# Nanobody variants against sirohydrochlorin cobaltochelatase

A proline set within a helix, its nonpolar ring open to a binding partner, is the most distinctive residue of this site on sirohydrochlorin cobaltochelatase from Alteromonadaceae. The site runs along that helix and takes in a neighbouring strand. The binder is a nanobody (VHH).

Target sequence: MKALLVVAHGSRRPQSNQEVVELAKQLAEKLSHYSQVHAAFLELVEPTIPQQIERCYQAGAKQITLYPHFLAAGTHVVNDLPRIIEQATNEHPDLTIELLPHLGGFDGLAEYISQAL

Starting nanobody: QVQLVETGGGLVQPGGSLRLSCTASGFTFDSYNMNWVRQAPGKGLEWLSGIFGISIFTSYADSVKGRFTISRDNAKNTLYLQMNSLQPDDTAVYFCARSGGGHWSRNPDADDYWGQGTQVTVSS

Predicted complex (target, then binder):
């Protein structure tokens, strides 16, 4: 079984967090090969990334994909996510975690934006 | 085509050191997590260490932690394993392996391309 986590920083502004939750819901409707699609937050808001990894693992996911919904490859992409991934796979040696490019690193992003301008 | 070529193996006395190198070609090296895996005579594959492509984070199996150091030079497309305090039970073929599709796993079955391996023999 495979799970997808839409990862965001987390915000004190609830509407910002809800946008991430809604994106995860839309992806779940579009993608048939993930048994679980959830939002997960780095800080400030639950569910946190480690919490969602654990929940998905306990529900049977041996493969989890993290999509970092960030515009730039800042400290969170370079440091925090690898640290969380390493810790989860230490705890669960049969777990495989895929870290996708962050949103700003997708090859098609400039092309997509240019179509709206 | 993807190629991984290990060098630096050989015969060493107990307590000695070796540095293994793995030269990569045919793919964007810094986009992939890389692993060292070994296979001792008559044994299965043992994951030893991994390093993230996008960061310098590393991880080690308990059996080698404190003795082995993984590193990479992305400008040279080269992965390294510094092995210190080698003992006879470190005798094995050592493989450089690429994690598939940006995956991070301690399970060698998740690696999609492998080098030919280099023999390390630790003996008096």
């Amino acid at each position: 079984m495979k799970a997808l986590l839409v990862v965001a920083h987390g915000s004190r502004r609830p509407q910002s967090n809800q946008e991430v939750v809604e994106l995860a819901k839309q992806l779940a409707e579009k993608l048939s090969h993930y048994s679980q699609v959830h939002a997960a937050f780095l800080e400030l808001v639950e569910p946190t990334i480690p919490q969602q990894i654990e929940r998905c693992y306990q529900a049977g996911a041996k493969q989890i994909t993290l999509y970092p919904h960030f515009l730039a490859a800042g400290t969170h992409v370079v440091n925090d996510l690898p640290r969380i991934i390493e810790q989860a796979t230490n705890e669960h040696p049969d777990l495989t975690i895929e870290l996708l490019p962050h949103l700003g690193g997708f090859d098609g992003l400039a092309e997509y934006i240019s179509q709206a301008l | 085509q993807v190629q991984l070529v290990e060098t630096g193996g050989g015969l060493v006395q107990p307590g000695g050191s070796l540095r293994l190198s793995c030269t990569a070609s045919g793919f964007t090296f810094d986009s992939y997590n890389m692993n060292w895996v070994r296979q001792a005579p008559g044994k299965g594959l043992e994951w030893l260490s991994g390093i993230f492509g996008i960061s310098i984070f590393t991880s080690y199996a308990d059996s080698v932690k404190g003795r082995f150091t993984i590193s990479r030079d992305n400008a040279k497309n080269t992965l390294y394993l510094q092995m210190n305090s080698l003992q006879p039970d470190d005798t094995a073929v050592y493989f450089c392996a690429r994690s598939g599709g940006g995956h991070w796993s301690r399970n060698p079955d998740a690696d999609d391309y492998w080098g030919q391996g280099t023999q390390v023999t630790v003996s008096s």

All structures and outcomes here are computed, and none is measured in a laboratory. Numbering is sequential along each chain and follows no antibody scheme.

In the starting model, the nanobody's CDR2 loop lies against the target helix around Pro82, Ile85 and Glu86. CDR3 reaches from Thr89 and Asn90 of that helix to the target strand running from Thr96 to Leu99. Each candidate is made from, and compared with, the template, meaning the best design up to that point.

## Trp104 to Gln

Changing Trp104 to Gln in CDR3 gives a large predicted loss. In the template, the tryptophan rests against the target's Ile85 and Thr89 and hydrogen-bonds to Thr89, while its backbone pairs with that of Ile97. It therefore links the helix to the strand.

The candidate has no reliable modelled placement on the target. Glutamine can still form hydrogen bonds, so the likelier problem is that it lacks the broad nonpolar face of the indole. Trp104 stays.

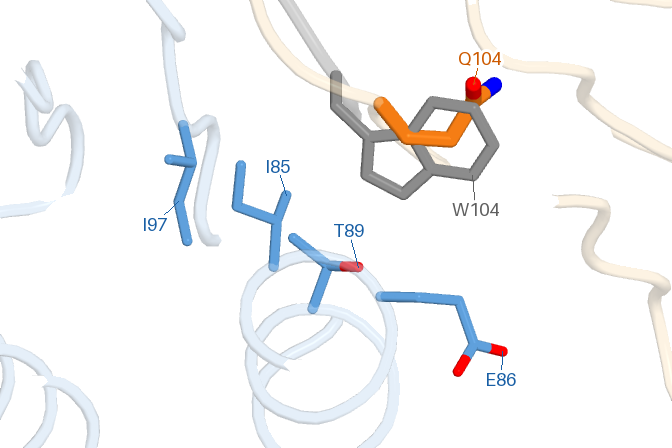
Trp104 to Gln, laid onto the template's pose, with the old side chain in gray, the new one in orange and target residues Ile85, Glu86, Thr89 and Ile97 in blue. The close-ups each come from a single predicted structure, whose polar contacts are dashed; the text goes by what most predictions agree on, which may be fewer bonds.

## Phe52 to Trp and Ser105 to Gln

With Phe52 to Trp in CDR2 and Ser105 to Gln in CDR3, the modelled interface deteriorates sharply. The template's Phe52 covers the target's Pro82 and Ile85, and its Ser105 sits against the target's Thr96 and hydrogen-bonds to it. Both replacements are larger and may crowd these contacts, but the predicted complex is too uncertain to show which is responsible. Neither is kept.

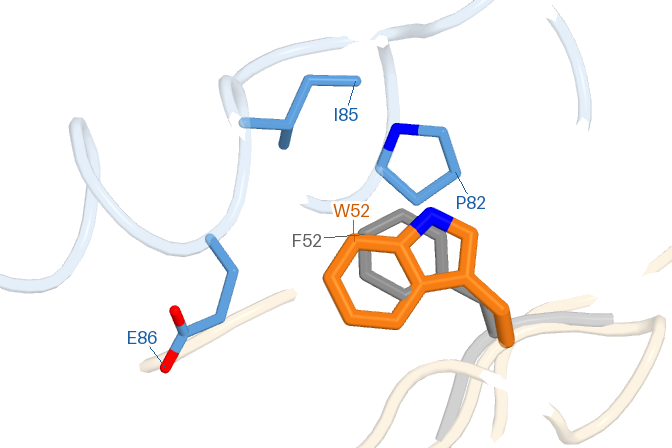
Phe52 to Trp, superimposed on the template's pose, with target residues Pro82, Ile85 and Glu86.

## Ile56 to Gly and Asp111 to Phe

The candidate combining Ile56 to Gly in CDR2 and Asp111 to Phe in CDR3 is predicted to bind more tightly. Neither position touches the target consistently, before or after, so the contacts do not explain the gain. Glycine might ease a turn in CDR2, or phenylalanine might alter how CDR3 folds against the nanobody, but the edits cannot be separated. Both enter the template.

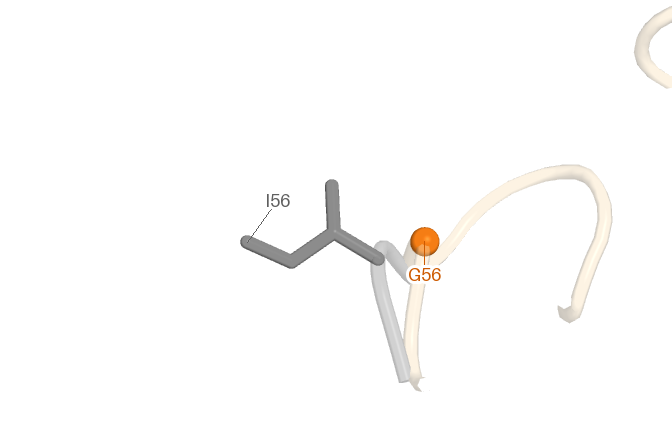
Ile56 to Gly, with no target residue near enough to be drawn.

## Gly102 to Ile

The modelled interaction gets much weaker on changing Gly102 to Ile. This CDR3 glycine forms a backbone hydrogen bond with the backbone of Leu99 in the target strand, and the isoleucine variant cannot be placed with confidence. A side chain that branches so close to the main chain may obstruct this approach or disfavour the loop shape it needs. The template keeps glycine.

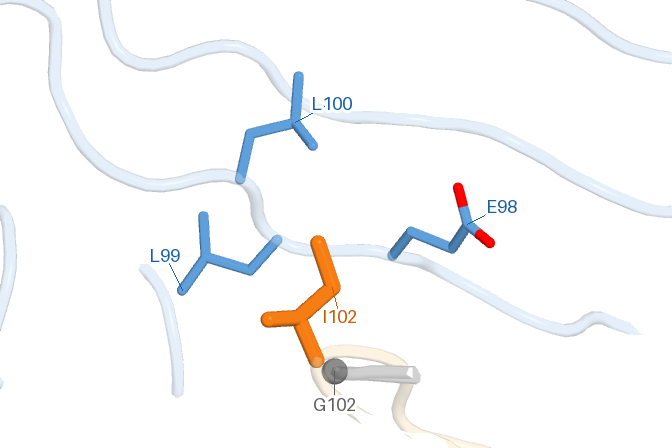
Gly102 to Ile beside target residues Glu98, Leu99 and Leu100.

## Ser55 to Phe and Ser105 to Val

Pairing Ser55 to Phe with Ser105 to Val produces a large predicted loss. In the current template, Ser55 of CDR2 only grazes the target's Val78 and Pro82, and there may be no room for a ring. Valine at 105 lacks the hydroxyl that suits the serine to the target's Thr96. Either edit could account for the result, and no dependable complex emerges to distinguish them. Both are dropped.

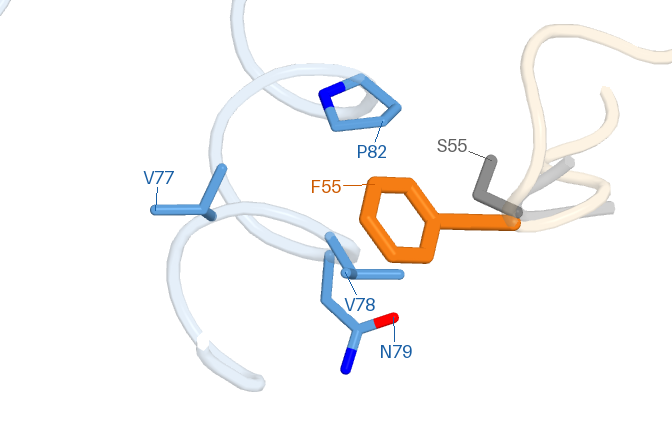
Ser55 to Phe, laid onto the template's pose, near target residues Val77, Val78, Asn79 and Pro82.

## Ser55 to Phe and Trp104 to Tyr

When Ser55 to Phe accompanies Trp104 to Tyr, the nanobody is predicted to bind far more weakly. The first edit adds bulk where serine lightly brushes the target, and the second puts a smaller ring where tryptophan meets the target's Ile85 and Thr89. The candidate's position on the target is uncertain, and this pair alone cannot apportion the loss. The template is unchanged.

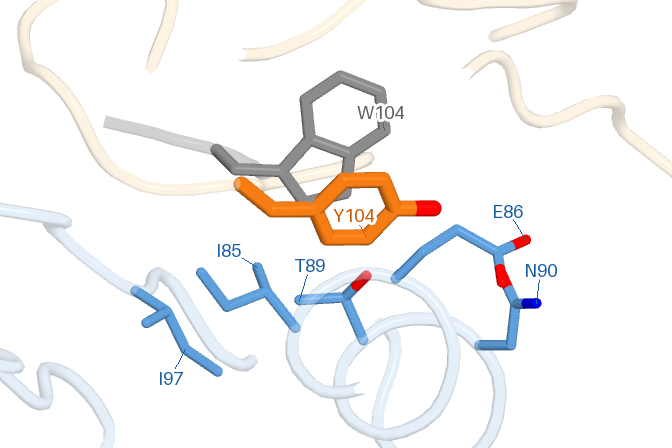
Trp104 to Tyr, overlaid on the template's pose, with target residues Ile85, Glu86, Thr89, Asn90 and Ile97.

## Gly101 to Phe and Ser105 to Lys

A large predicted loss follows Gly101 to Phe and Ser105 to Lys, both in CDR3. Gly101 makes only marginal contact with the target's Glu98, whereas Ser105 hydrogen-bonds to the target's Thr96. Lysine may be too long to reproduce that close contact, and phenylalanine may disturb the loop. Without a trustworthy model of the complex the cause stays open, and neither edit is retained.

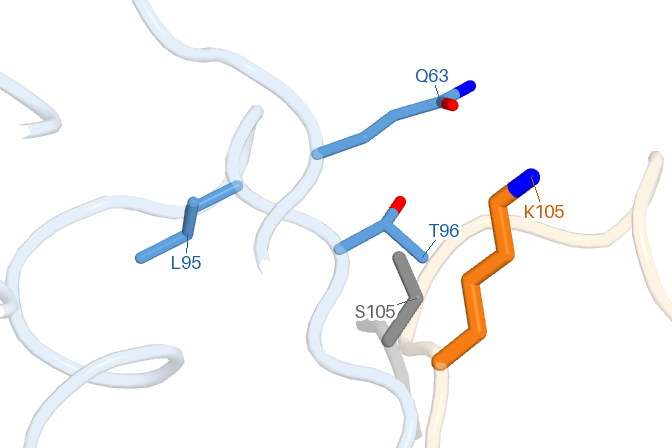
Ser105 to Lys with target residues Gln63, Leu95 and Thr96.

## Phe57 to Gln

Editing Phe57 to Gln makes the modelled interaction much weaker. In the template, this CDR2 ring lies across Pro82, Arg83 and Glu86 of the target helix. Although arginine and glutamate end in charges, their carbon stems can form a nonpolar surface alongside the proline. A flexible, polar glutamine probably covers that surface poorly, and the candidate finds no well-defined placement. Phe57 remains.

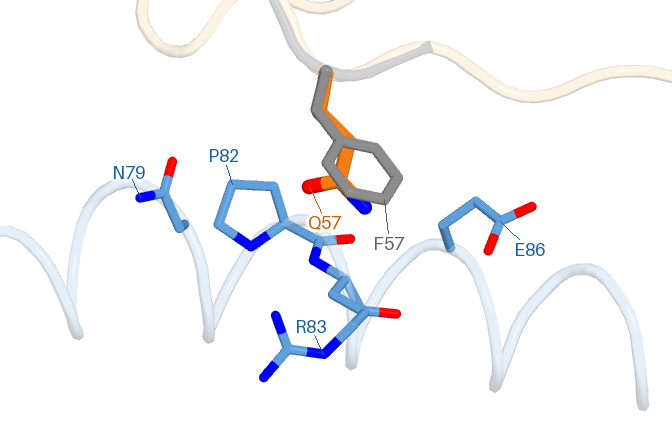
Phe57 to Gln, laid onto the template's pose, with target residues Asn79, Pro82, Arg83 and Glu86.

## Trp104 to Leu and Arg106 to Lys

The modelled interface deteriorates severely with Trp104 to Leu and Arg106 to Lys. Leucine is nonpolar but offers the target's Ile85 and Thr89 less surface, and its side chain cannot hydrogen-bond. Arg106 of CDR3 lies along the target's Thr89 and Asn90 and hydrogen-bonds to the latter; lysine keeps the charge without the flat guanidinium group. The new contacts cannot be read reliably, so either edit may contribute. Both are set aside.

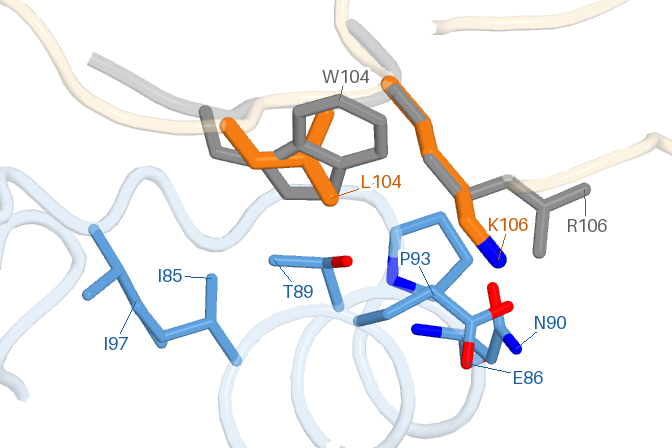
Trp104 to Leu and Arg106 to Lys, superimposed on the template's pose, with target residues including Ile85, Thr89, Asn90 and Ile97.

## Phe52 to Val and Arg106 to Lys

Together, Phe52 to Val and Arg106 to Lys bring a large predicted loss. Valine may be too short to reach the target's Pro82 and Ile85 as the ring does, and lysine may not maintain the hydrogen bond to Asn90. No convincing complex is predicted. The lysine edit is shared with the previous candidate, but each time another contact residue changes too, so its own effect is unknown. The template stands.

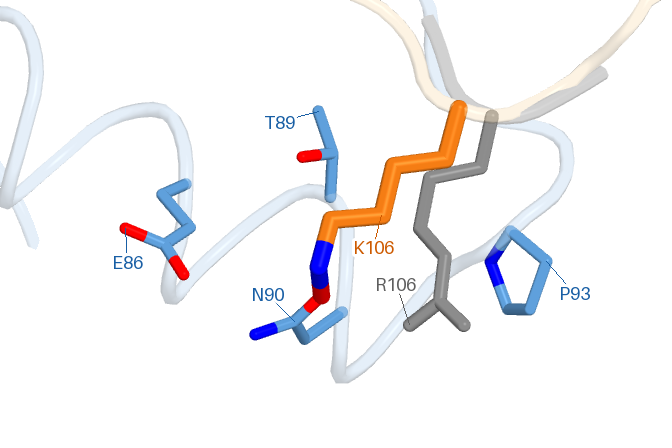
Arg106 to Lys near target residues Glu86, Thr89, Asn90 and Pro93.

## Gly102 to Asn

Changing Gly102 to Asn leaves predicted binding about the same. The backbone pairing with the target's Leu99 persists, and the asparagine adds contact with Glu98 and a further hydrogen bond to the Leu99 backbone. These additions bring no evident benefit, perhaps because the amide gives up bonds to water to make them.

The position can thus hold a side chain, which suggests that isoleucine's difficulty lies in its branching or its backbone preferences. Glycine stays in the template.

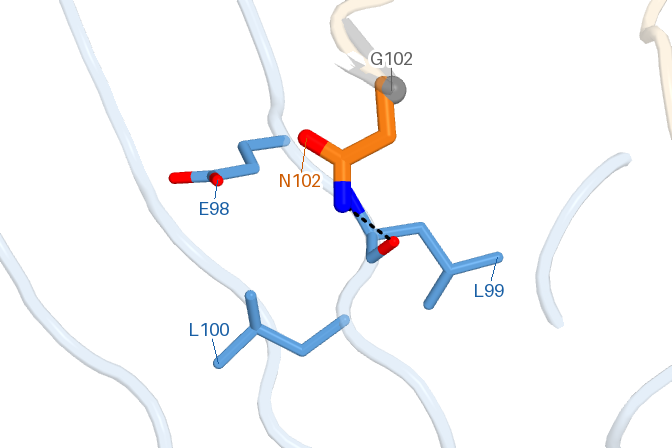
Gly102 to Asn with target residues Glu98, Leu99 and Leu100.

## Gly100 to Pro

With Gly100 to Pro in CDR3, the modelled interface improves. Neither residue has a lasting contact with the target, so any explanation is indirect. Glycine allows many backbone conformations and proline very few, and the edit may hold the following residues closer to their bound shape. Pro100 is carried forward, joining Gly56 and Phe111.

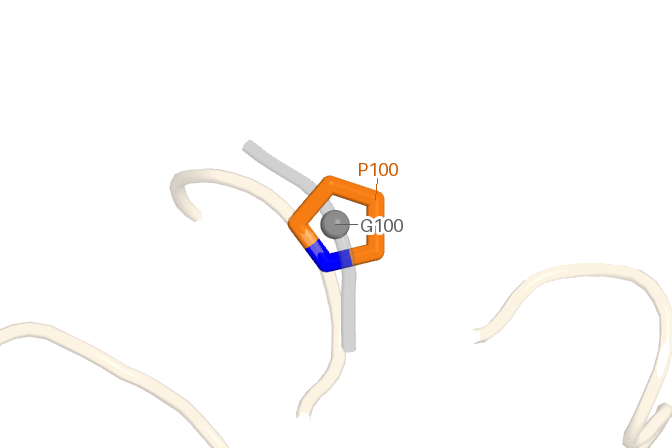
Gly100 to Pro, with no target residue close enough to appear.

## Trp104 to Tyr

On its own, Trp104 to Tyr causes a large predicted loss. Tyrosine still lies against the target's Ile85 and Thr89 and keeps the backbone pairing with Ile97, but the hydrogen bond to Thr89 disappears. A new salt bridge between the nanobody's Arg106 and the target's Glu86 does not make up the difference.

Taken with the glutamine result, this suggests that the position needs both the size of the indole and its particular hydrogen-bonding geometry. The tyrosine could also suffice to explain the earlier loss alongside Ser55 to Phe. Tryptophan is retained.

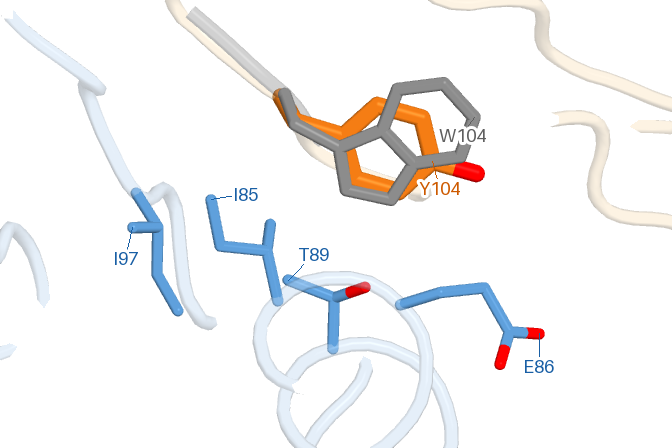
Trp104 to Tyr among target residues Ile85, Glu86, Thr89 and Ile97.

## Ser59 to Asn

The candidate with Ser59 to Asn is predicted to bind much more weakly. Ser59 of CDR2 sits against the target's Glu86 and hydrogen-bonds to it, a natural pairing of hydroxyl and carboxylate. Asparagine is also a donor, but its longer, wider side chain may not fit the same spacing. The modelled complex is too doubtful to confirm this, and the edit is discarded.

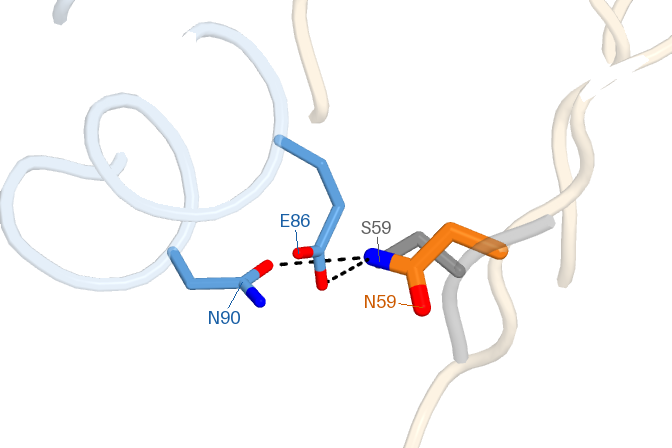
Ser59 to Asn beside target residues Glu86 and Asn90.

## Ser59 to Val and His103 to Thr

After Ser59 to Val in CDR2 and His103 to Thr in CDR3, the modelled interaction gets far weaker. Valine still touches the target's Glu86 but loses the hydrogen bond, while threonine keeps the histidine's contacts with the target's Thr96 and Glu98.

The effects spread further. The nanobody's Phe57 loses contact with Glu86, its Ser105 no longer hydrogen-bonds to Thr96, and its Arg106 leaves Thr89 and forms a salt bridge with Glu86. The missing hydroxyl at 59 is a plausible cause, though the threonine may share responsibility. Neither edit is kept.

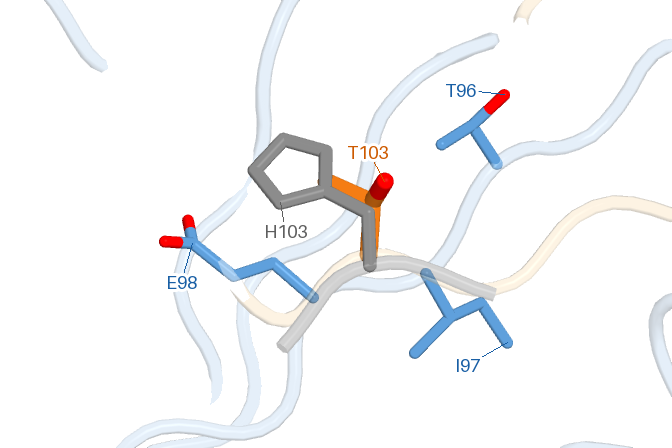
His103 to Thr with target residues Thr96, Ile97 and Glu98.

## Phe52 to His and Phe57 to Leu

Combining Phe52 to His with Phe57 to Leu yields a predicted loss. Histidine keeps contact with the target's Pro82 but not Ile85, and leucine keeps Glu86 but not Pro82 or Arg83. The smaller side chains cover less of the helix, which probably explains the result, although their shares cannot be separated. The template retains both phenylalanines.

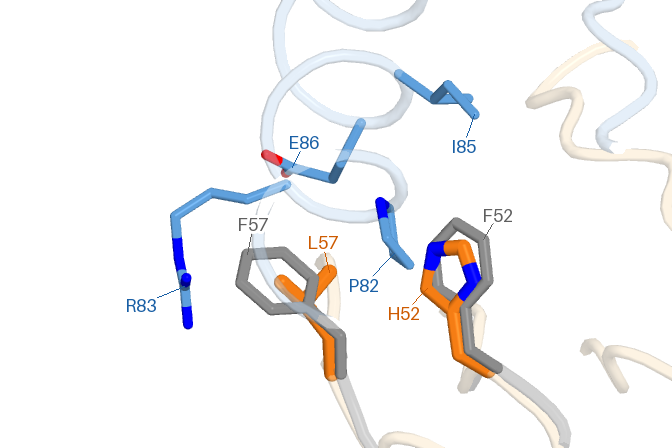
Phe52 to His and Phe57 to Leu with target residues Pro82, Arg83, Ile85 and Glu86.

## Ser59 to Leu

The modelled interface deteriorates greatly on changing Ser59 to Leu. Leucine has no hydroxyl to offer the target's Glu86 and would put nonpolar bulk beside its charge, and the candidate has no secure placement. With the asparagine result, this points to a need for a side chain that is both small and able to donate a hydrogen bond. Ser59 stays.

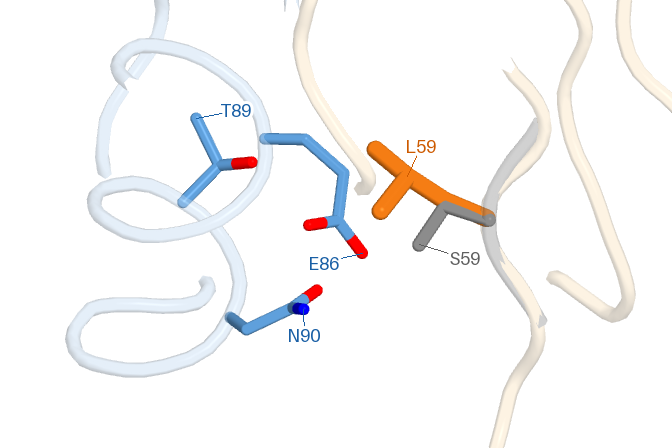
Ser59 to Leu, overlaid on the template's pose, with target residues Glu86, Thr89 and Asn90.

## Gly101 to Pro

Editing Gly101 to Pro gives a predicted gain. Like the glycine, the proline only skims the target's Glu98, and elsewhere the nanobody's Phe57 loses its contact with the target's Pro82, so the contacts do not account for the improvement. Consecutive prolines at 100 and 101 may further restrain CDR3 just before it meets the target strand. This candidate becomes the template.

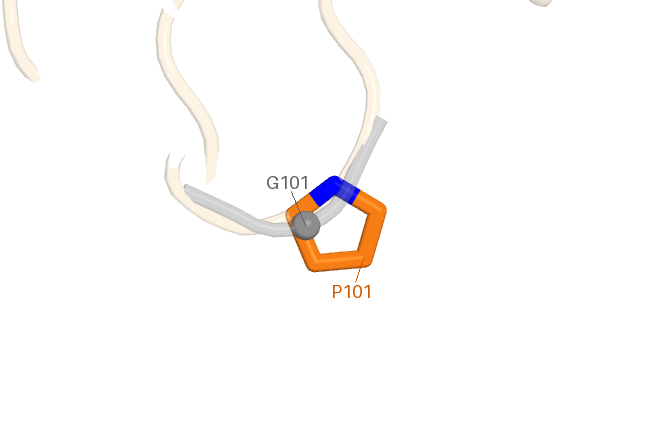
Gly101 to Pro, with no target residue near enough to be shown.

## Ile56 to Gly, Gly100 to Pro, Gly101 to Pro and Asp111 to Phe together

The best design of the series carries these four edits. Its interface is modelled with confidence, and it is predicted to bind far more tightly than the starting nanobody.

Final nanobody: QVQLVETGGGLVQPGGSLRLSCTASGFTFDSYNMNWVRQAPGKGLEWLSGIFGISGFTSYADSVKGRFTISRDNAKNTLYLQMNSLQPDDTAVYFCARSPPGHWSRNPDAFDYWGQGTQVTVSS

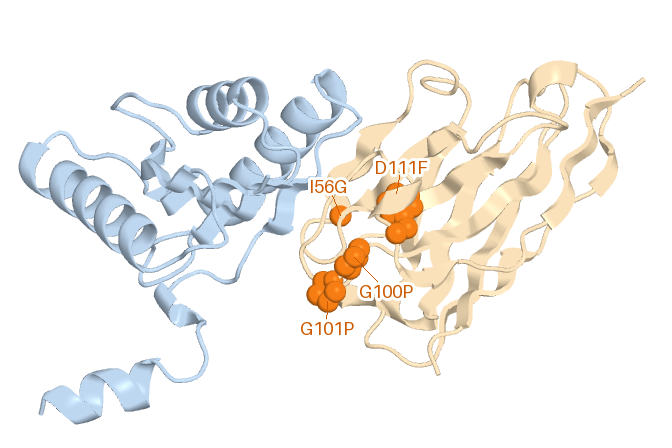
The whole final complex, with the target in pale blue, the nanobody in pale orange and the side chains that differ from the start as orange spheres.

Along the target helix, the predictions favour phenylalanine at nanobody position 52, over Pro82 and Ile85, and at 57, over Arg83 and Glu86. They also favour a small hydrogen-bond donor, serine, at 59, which in the final model reaches the target's Asn90 as well as Glu86. Between helix and strand they favour tryptophan at 104, combining broad packing with a hydrogen bond to the target's Thr89.

Along the target strand, the favoured design pairs the backbones of its Gly102 and Trp104 with Leu99 and Ile97. Its His103 lies over Thr96 and Glu98, its Ser105 hydrogen-bonds to Thr96, and its Arg106 reaches back to Asn90 on the helix. The preferences at 52, 103, 105 and 106 are less certain because they rest on paired edits.

The predictions argue against a smaller or more polar side chain at 104, glutamine at 57, a larger residue at 59 and isoleucine at 102, where asparagine is tolerated. They favour keeping the contact residues and adjusting the loops that present them, with prolines at 100 and 101 and with Gly56 and Phe111 taken as a pair.